Interviewer: How does a helical minibinder grip a site that mixes greasy side chains with polar groups and acidic loops, which resist giving up their water? The target is a cupin domain-containing protein from Alphaproteobacteria.

Target sequence: MKTLLPLACAATLSTGAAQAADVVSHGSTEAVMASQETFTGAVIYEPLLPANELNGHNTGMVTFPPGARTAWHSHPRGQTLIVTSGHGWIQERDGDRIEIRTGDTVWCPPNVEHWHGATDSSLMSHIALTYFEGDTNVTWGELVSDDEYALTK

Starting binder: MSELEKLVDELSKAKNNIEAEAVILKIIKALKEEGGTKETLEELEKVLKRLAKEYGIPKKRAEYVALIVKNADDPEKFKKAVQKFEDEIAGSYV

A model of the two together, with the target as the first chain:
């Protein structure tokens, strides 16, 4: 096809604003109380950026009050956590409980079951970048009991 | 016009996946609070299928709504299906 016309350049100008970065304004989505079926405590999440065909991940902000945490879960393509506030814990199945704190970046490897949440005395907030394999980015397991949560190992 | 009908109409006019996701979250809240007619739920499924093709939203969204449609006449199964849809979205961000 002979598309030698500069028409393609002119068409780009008609959609110039669409070429700029997409901004998800702070507060443009509702903060949501997470389900007690997969979370312990009053966990709040806020979707930030949904997945698309190019990025292969979504982005959310999650806030855990003291003692609150996820259930055991895993990610087929892994997850990056960026701690934005407070102090938290993360633990892989059969691993040590590790403290994470504001400014830390955490890599949760594919298909390794883990949980994360706040410590028993501090809130914790993090951004989660969670990567998709097809239409799936997470598999949920059982809630983390108080006894499991308290164990350092 | 019910709140769900208004939200499905709003979703149908979404111009990208960011707008769509924001409306989908409101739809889940409406489903939990008010439910919806089978006809409105079927329209929601159709809109999600179209948006998956146009804007790359996960195809699972329409699949979860299809489960809700299938169970629209059984209150306990409807509630569980809506909870599964919410958990999929919530869990995907955490």
């Amino acid at each position: 096809m002979k598309t030698l016309l500069p028409l393609a350049c002119a068409a780009t100008l008609s959609t110039g604003a669409a070429q700029a970065a997409d901004v998800v304004s702070h507060g443009s989505t509702e903060a949501v109380m997470a389900s007690q079926e997969t979370f312990t405590g009053a966990v709040i999440y806020e979707p930030l950026l949904p997945a698309n065909e190019l990025n292969g991940h979504n982005t959310g902000m999650v806030t855990f009050p003291p003692g609150a945490r996820t259930a055991w879960h895993s990610h087929p393509r892994g997850q990056t956590l960026i701690v934005t506030s407070g102090h938290g814990w993360i633990q892989e199945r059969d691993g040590d409980r590790i403290e994470i704190r504001t400014g830390d970046t955490v890599w949760c490897p594919p298909n390794v079951e883990h949980w994360h949440g706040a410590t028993d005395s501090s809130l914790m907030s993090h951004i989660a970048l969670t990567y998709f394999e097809g239409d799936t980015n997470v598999t949920w397991g059982e809630l983390v009991s108080d006894d499991e949560y308290a164990l350092t190992k | 016009m019910s709140e769900l009908e208004k939200l499905v109409d709003e979703l149908s006019k979404a111009k990208n996946n960011i707008e769509a996701e924001a409306v989908i979250l409101k739809i889940i809240k409406a489903l939990k609070e008010e439910g919806g007619t089978k006809e409105t739920l079927e329209e929601l499924e159709k809109v999600l299928k179209r948006l998956a093709k146009e804007y790359g939203i996960p195809k699972k969204r329409a699949e979860y709504v299809a489960l809700i449609v299938k169970n629209a006449d059984d209150p306990e199964k409807f509630k569980k299906a809506v909870q599964k849809f919410e958990d999929e979205i919530a869990g995907s961000y955490v």

Designer: It needs to cover the greasy parts and find partners for any polar groups it buries. All the structures and binding effects we discuss are computed, not measured. Each step mutates the reference, the best binder so far.

Interviewer: The binder's terminal V94 rests on target F39 and V62, its backbone hydrogen-bonding to target Q79 and H116. What would you expect V94T to do to binding?

Designer: Probably strengthen it, so this becomes the reference. Threonine keeps those contacts and adds target Y45. Its valine-like shape, with a hydroxyl, may suit this partly polar pocket.

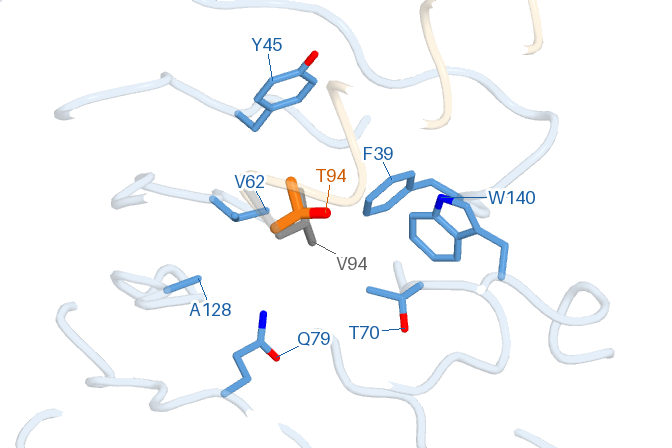
V94T near target F39, Y45, V62 and Q79, with the old side chain gray, the new one orange and target residues blue. Only one of the repeated predictions is pictured each time, with dashes for its possible hydrogen bonds; the text counts only contacts that most of the models share.

Interviewer: A90, in the binder's fifth helix, touches target Y45. In which direction does A90L push binding?

Designer: Downward, by prediction. Leucine adds target V32, but binder Q83 loses target S35 and E37, and binder D87 loses target T38. The bulk may displace the helix.

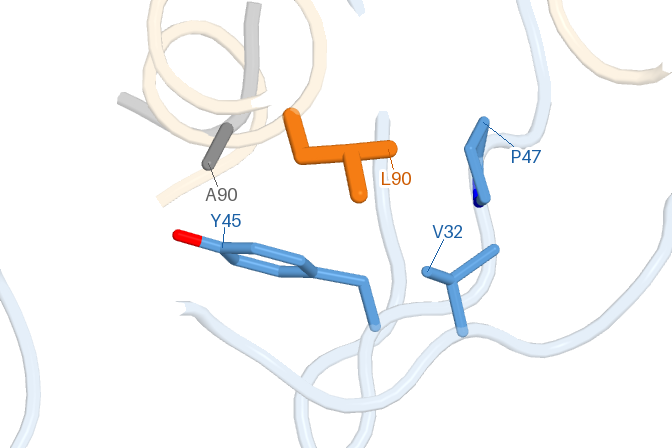
A90L near target V32, Y45 and P47.

Interviewer: E88, on that helix, grazes target D135 and V138. Does E88R make the association less stable?

Designer: Yes, in the model. Despite the nearby acid, arginine only brushes those residues and target T136. Binder K60 loses its hydrogen bond to T136, which may contribute.

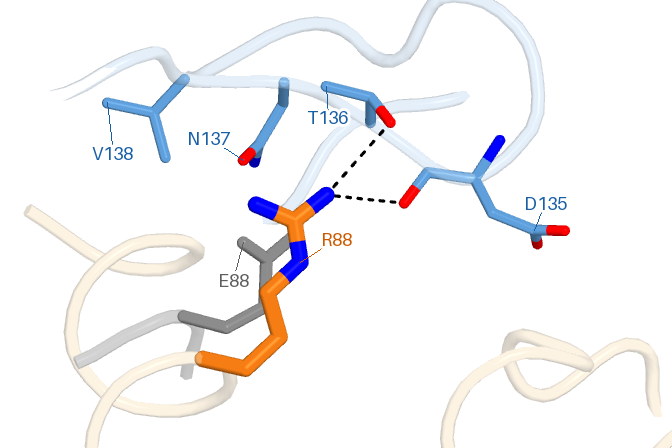
E88R near target D135, T136 and V138.

Interviewer: Binder Y93 lies against target Y45, P47, P50, N58 and T59. Does Y93H outperform the reference?

Designer: No, it is predicted to underperform badly. Histidine loses target P50 and T59, suggesting that a smaller, more polar ring covers this patch poorly.

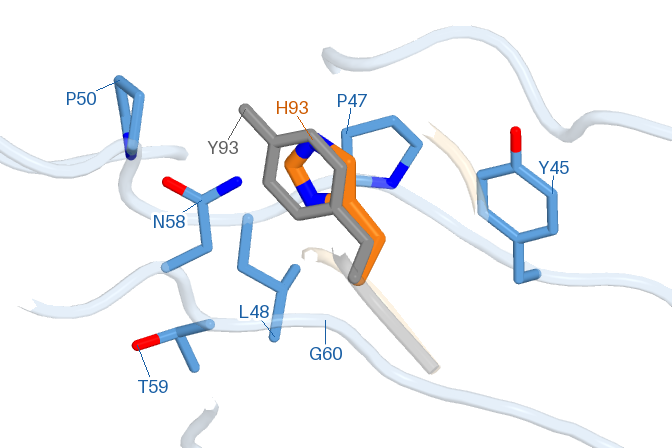
Y93H near target Y45, P47, P50, N58 and T59.

Interviewer: I18, in the binder's second helix, touches target D22, V24, L49 and P50. Where does I18A land relative to the reference?

Designer: On par, as computed, so isoleucine stays. Alanine keeps only target P50, so the other contacts apparently contribute little.

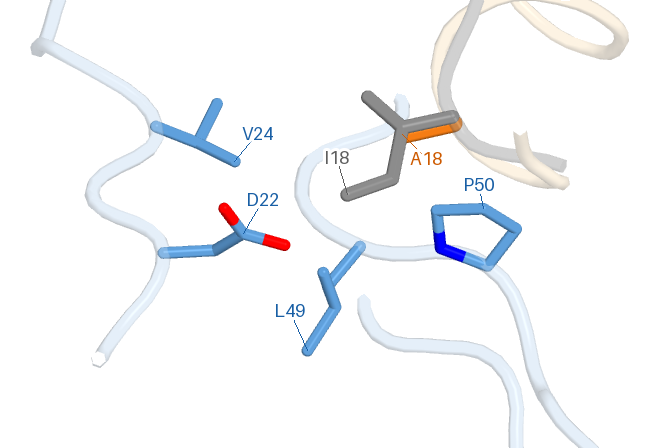
I18A near target D22, V24, L49 and P50.

Interviewer: Back to binder Y93, on the patch around target Y45 and P47. Is the binder improved by Y93E?

Designer: It appears not; predicted binding is far worse. No reliable pose emerges. Replacing a ring with a charge on a largely nonpolar surface is plausibly costly.

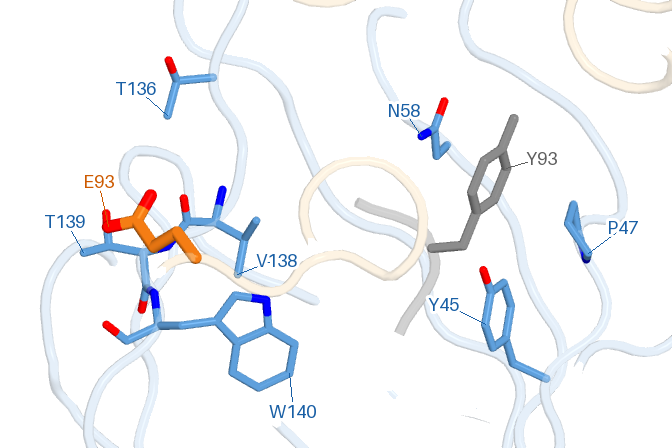
Y93E laid onto the earlier design's pose, near target Y45, P47 and N58.

Interviewer: D87, in the binder's fifth helix, touches target T38 and makes a backbone hydrogen bond to target W140. What should D87G do?

Designer: Probably weaken binding. Glycine holds no lasting contact, and binder Q83 loses target S35 and E37. Removing the side chain may both cost packing and loosen the helix.

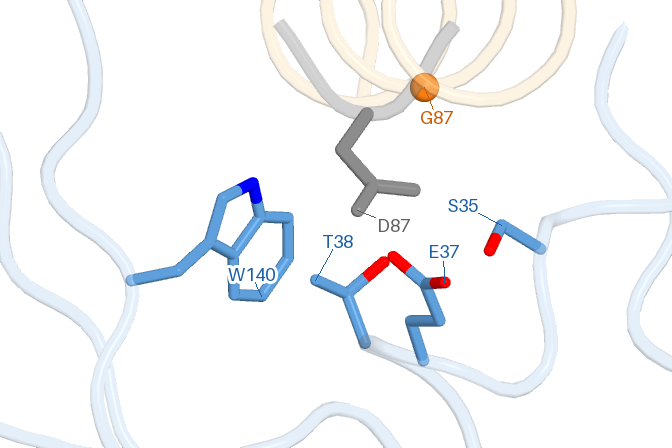
D87G near target S35, E37, T38 and W140.

Interviewer: E21, in the binder's second helix, sits against target P50. Which way does E21Y move binding?

Designer: Sharply downward in the prediction. The complex has no trustworthy pose, so contacts cannot explain it. The ring may simply lack room.

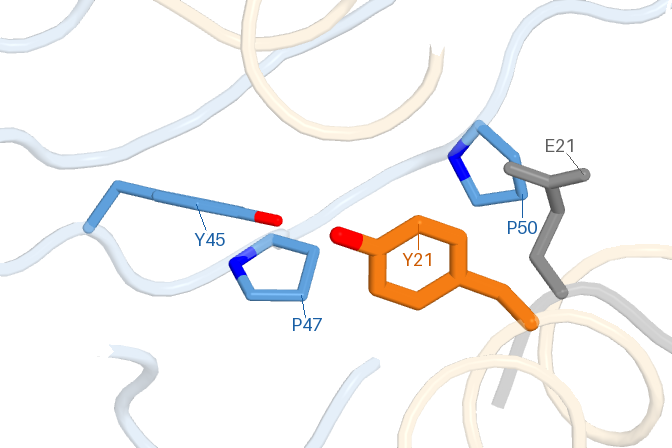
E21Y near target Y45, P47 and P50.

Interviewer: Does Y93Q, replacing the binder's ring on target Y45 and P47 with a neutral amide, destabilize the association?

Designer: Yes, greatly, the model suggests. The pose is again uncertain. Glutamine is uncharged, so losing the broad aromatic face seems the common problem here.

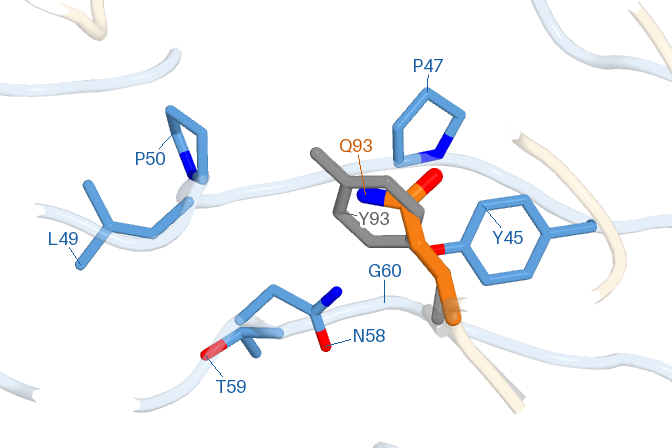
Y93Q near target Y45, P47, P50 and N58.

Interviewer: Y64, in the binder's fourth helix, has no stable contact with the target. Does Y64H outperform the reference?

Designer: Yes, by prediction, and it is carried forward. Histidine makes no steady contact either. A salt bridge appears between binder K29 and target E30, but it also appears with E88R, so the contacts leave the gain unexplained.

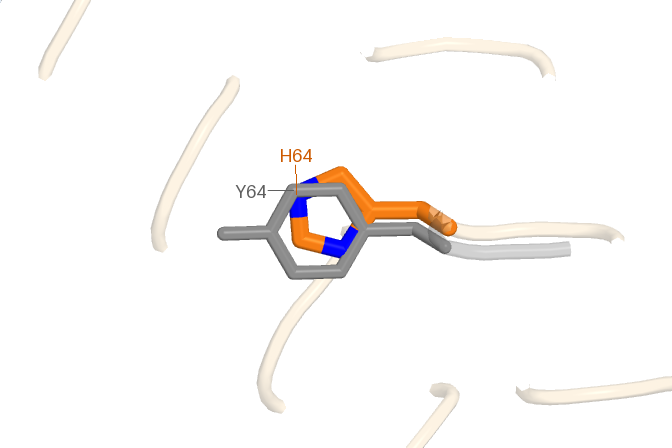
Y64H, with no target residue close enough to be drawn.

Interviewer: N17, in the binder's second helix, hydrogen-bonds to the backbone of target A51. Where does N17F land?

Designer: Far below the reference, as modelled. Phenylalanine touches target L49, P50, A51 and N52 but cannot make that bond. Binder P58 and Q83 also lose contacts, so the ring may shift the whole binder.

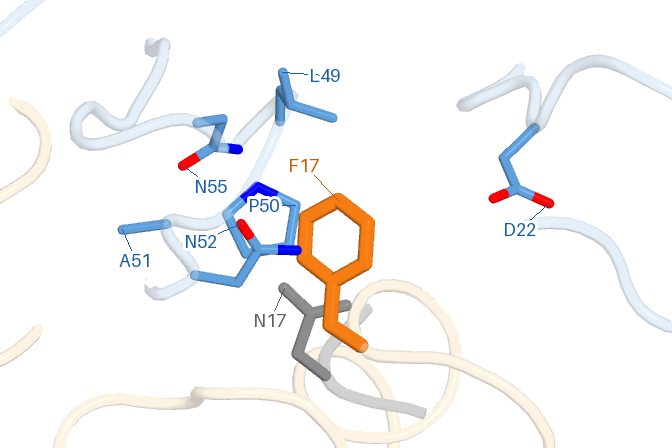
N17F near target L49, P50, A51 and N52.

Interviewer: Return to binder D87, against target T38 and W140. Is D87N an improvement?

Designer: It appears not; predicted binding is about the same, and aspartate stays. Asparagine keeps both contacts, though the salt bridge from binder K29 lapses. Taken with glycine, this suggests that the side chain's shape matters more than its charge.

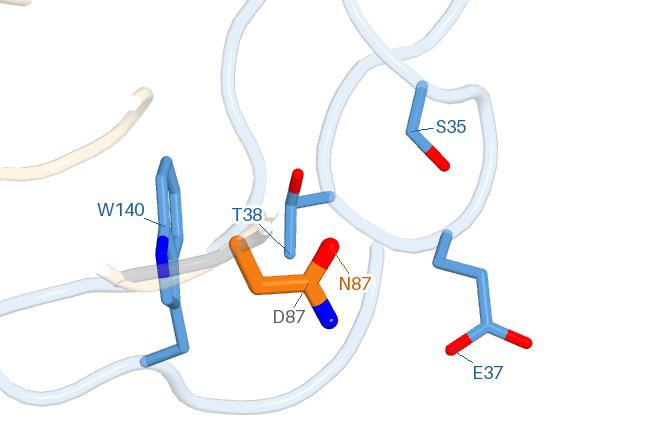
D87N near target S35, E37, T38 and W140.

Interviewer: K60, in the binder's fourth helix, leans on target D135 and hydrogen-bonds to target T136. What do you expect from K60G?

Designer: Probably no real change in binding, so lysine stays. Glycine hardly reaches D135, but binder E63 now touches it, and other contacts come and go. Those rearrangements may compensate.

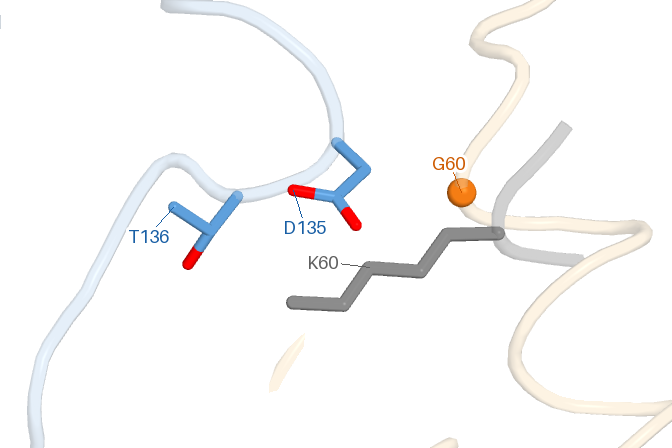
K60G near target D135 and T136.

Interviewer: Binder G91 skims target H75, T130, V138 and W140. Binder S92 hydrogen-bonds through its backbone to target N58 and N137, and through its side chain to N58. Which way do G91S and S92E together push binding?

Designer: Steeply downward, as computed. S91 hydrogen-bonds to target W140. E92 keeps the backbone bonds and touches target F132 and N137, but loses the side-chain bond to N58. Binder Q83 and D87 lose contacts too. Crowding is plausible, though neither mutation can be singled out.

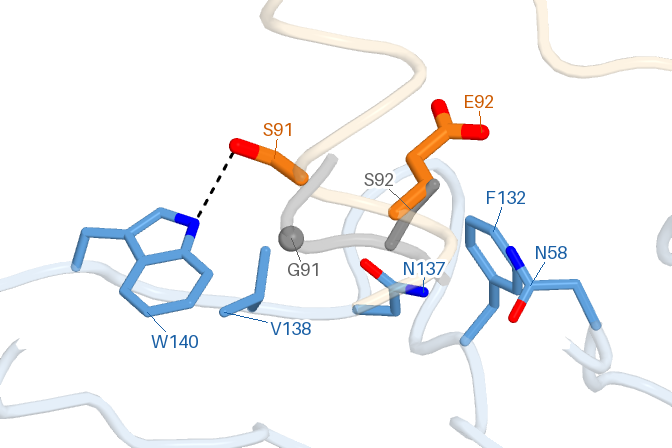
G91S and S92E near target N58, F132, N137 and W140.

Interviewer: L25, in the binder's second helix, touches target P47. Does L25F make the association less stable?

Designer: Yes, by prediction. The ring adds target V32 and Y45, and binder D87 gains a hydrogen bond to target S35. However, D87 loses target T38, and binder Q83 loses target S35 and E37. As with A90L, bulk near V32 may dislodge the fifth helix.

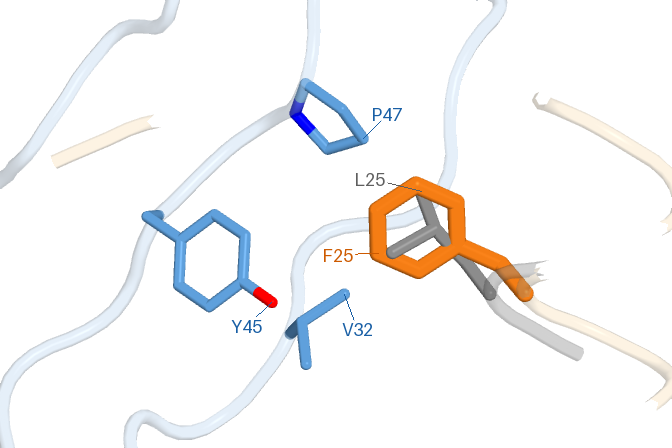
L25F near target V32, Y45 and P47.

Interviewer: Binder L25 touches target P47, while binder Y93 covers target Y45, P47, P50, N58 and T59. Do L25I and Y93W together outperform the reference?

Designer: Yes, they are predicted to, and both are kept. Each retains the old contacts, with isoleucine adding target V32 and tryptophan adding target L49. They may fill the nonpolar patch better without crowding it, but the credit cannot be divided.

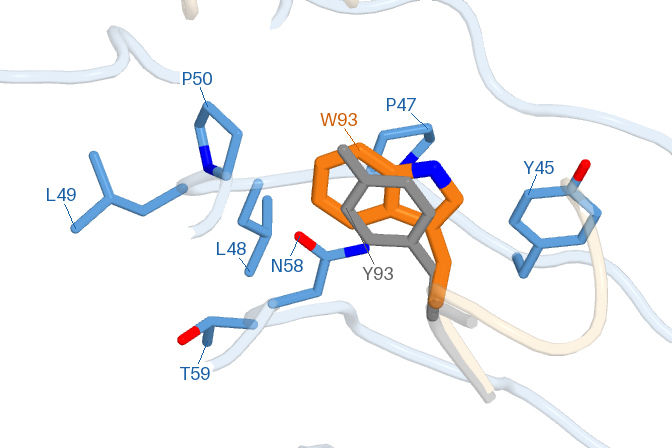
L25I and Y93W near target Y45, P47, L49 and P50.

Interviewer: Which design is best overall?

Designer: The one carrying V94T, Y64H, L25I and Y93W. It is predicted to bind far better than the start, with a confidently modelled interface.

Final binder: MSELEKLVDELSKAKNNIEAEAVIIKIIKALKEEGGTKETLEELEKVLKRLAKEYGIPKKRAEHVALIVKNADDPEKFKKAVQKFEDEIAGSWT

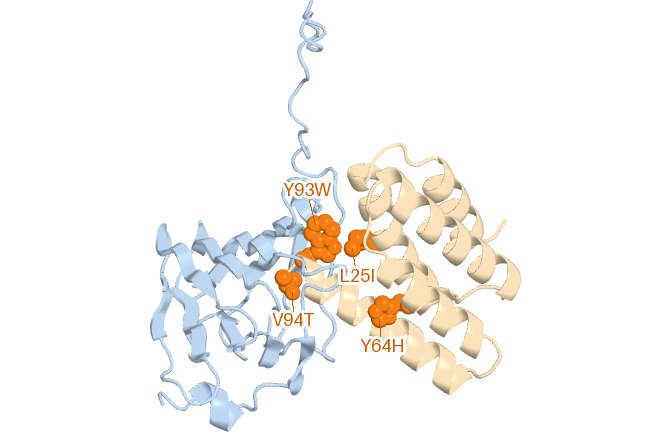
The final complex, with the target pale blue, the binder pale orange and side chains that differ from the start as orange spheres.

Interviewer: So what does this target want from a binder?

Designer: The predictions favor a large aromatic at binder position 93, spread over target Y45, P47 and P50, with a moderately sized aliphatic residue at 25 and a small one at 90. They prefer threonine to valine at 94, beside target F39 and V62, and histidine to tyrosine at 64, for unclear reasons.

Around that core, they favor keeping binder N17 bonded to the backbone of target A51, the small G91 and S92 pair near target N58, and aspartate or asparagine at 87 against target T38. The side chains of binder I18 and K60 each look dispensable.

They disfavor smaller polar residues at 93, glycine at 87, arginine at 88, and aromatic rings at 17, 21 or 25. Added contacts repeatedly come with weaker predicted binding when binder Q83 loses its hold on target S35 and E37, so avoid bulk that unseats the fifth helix.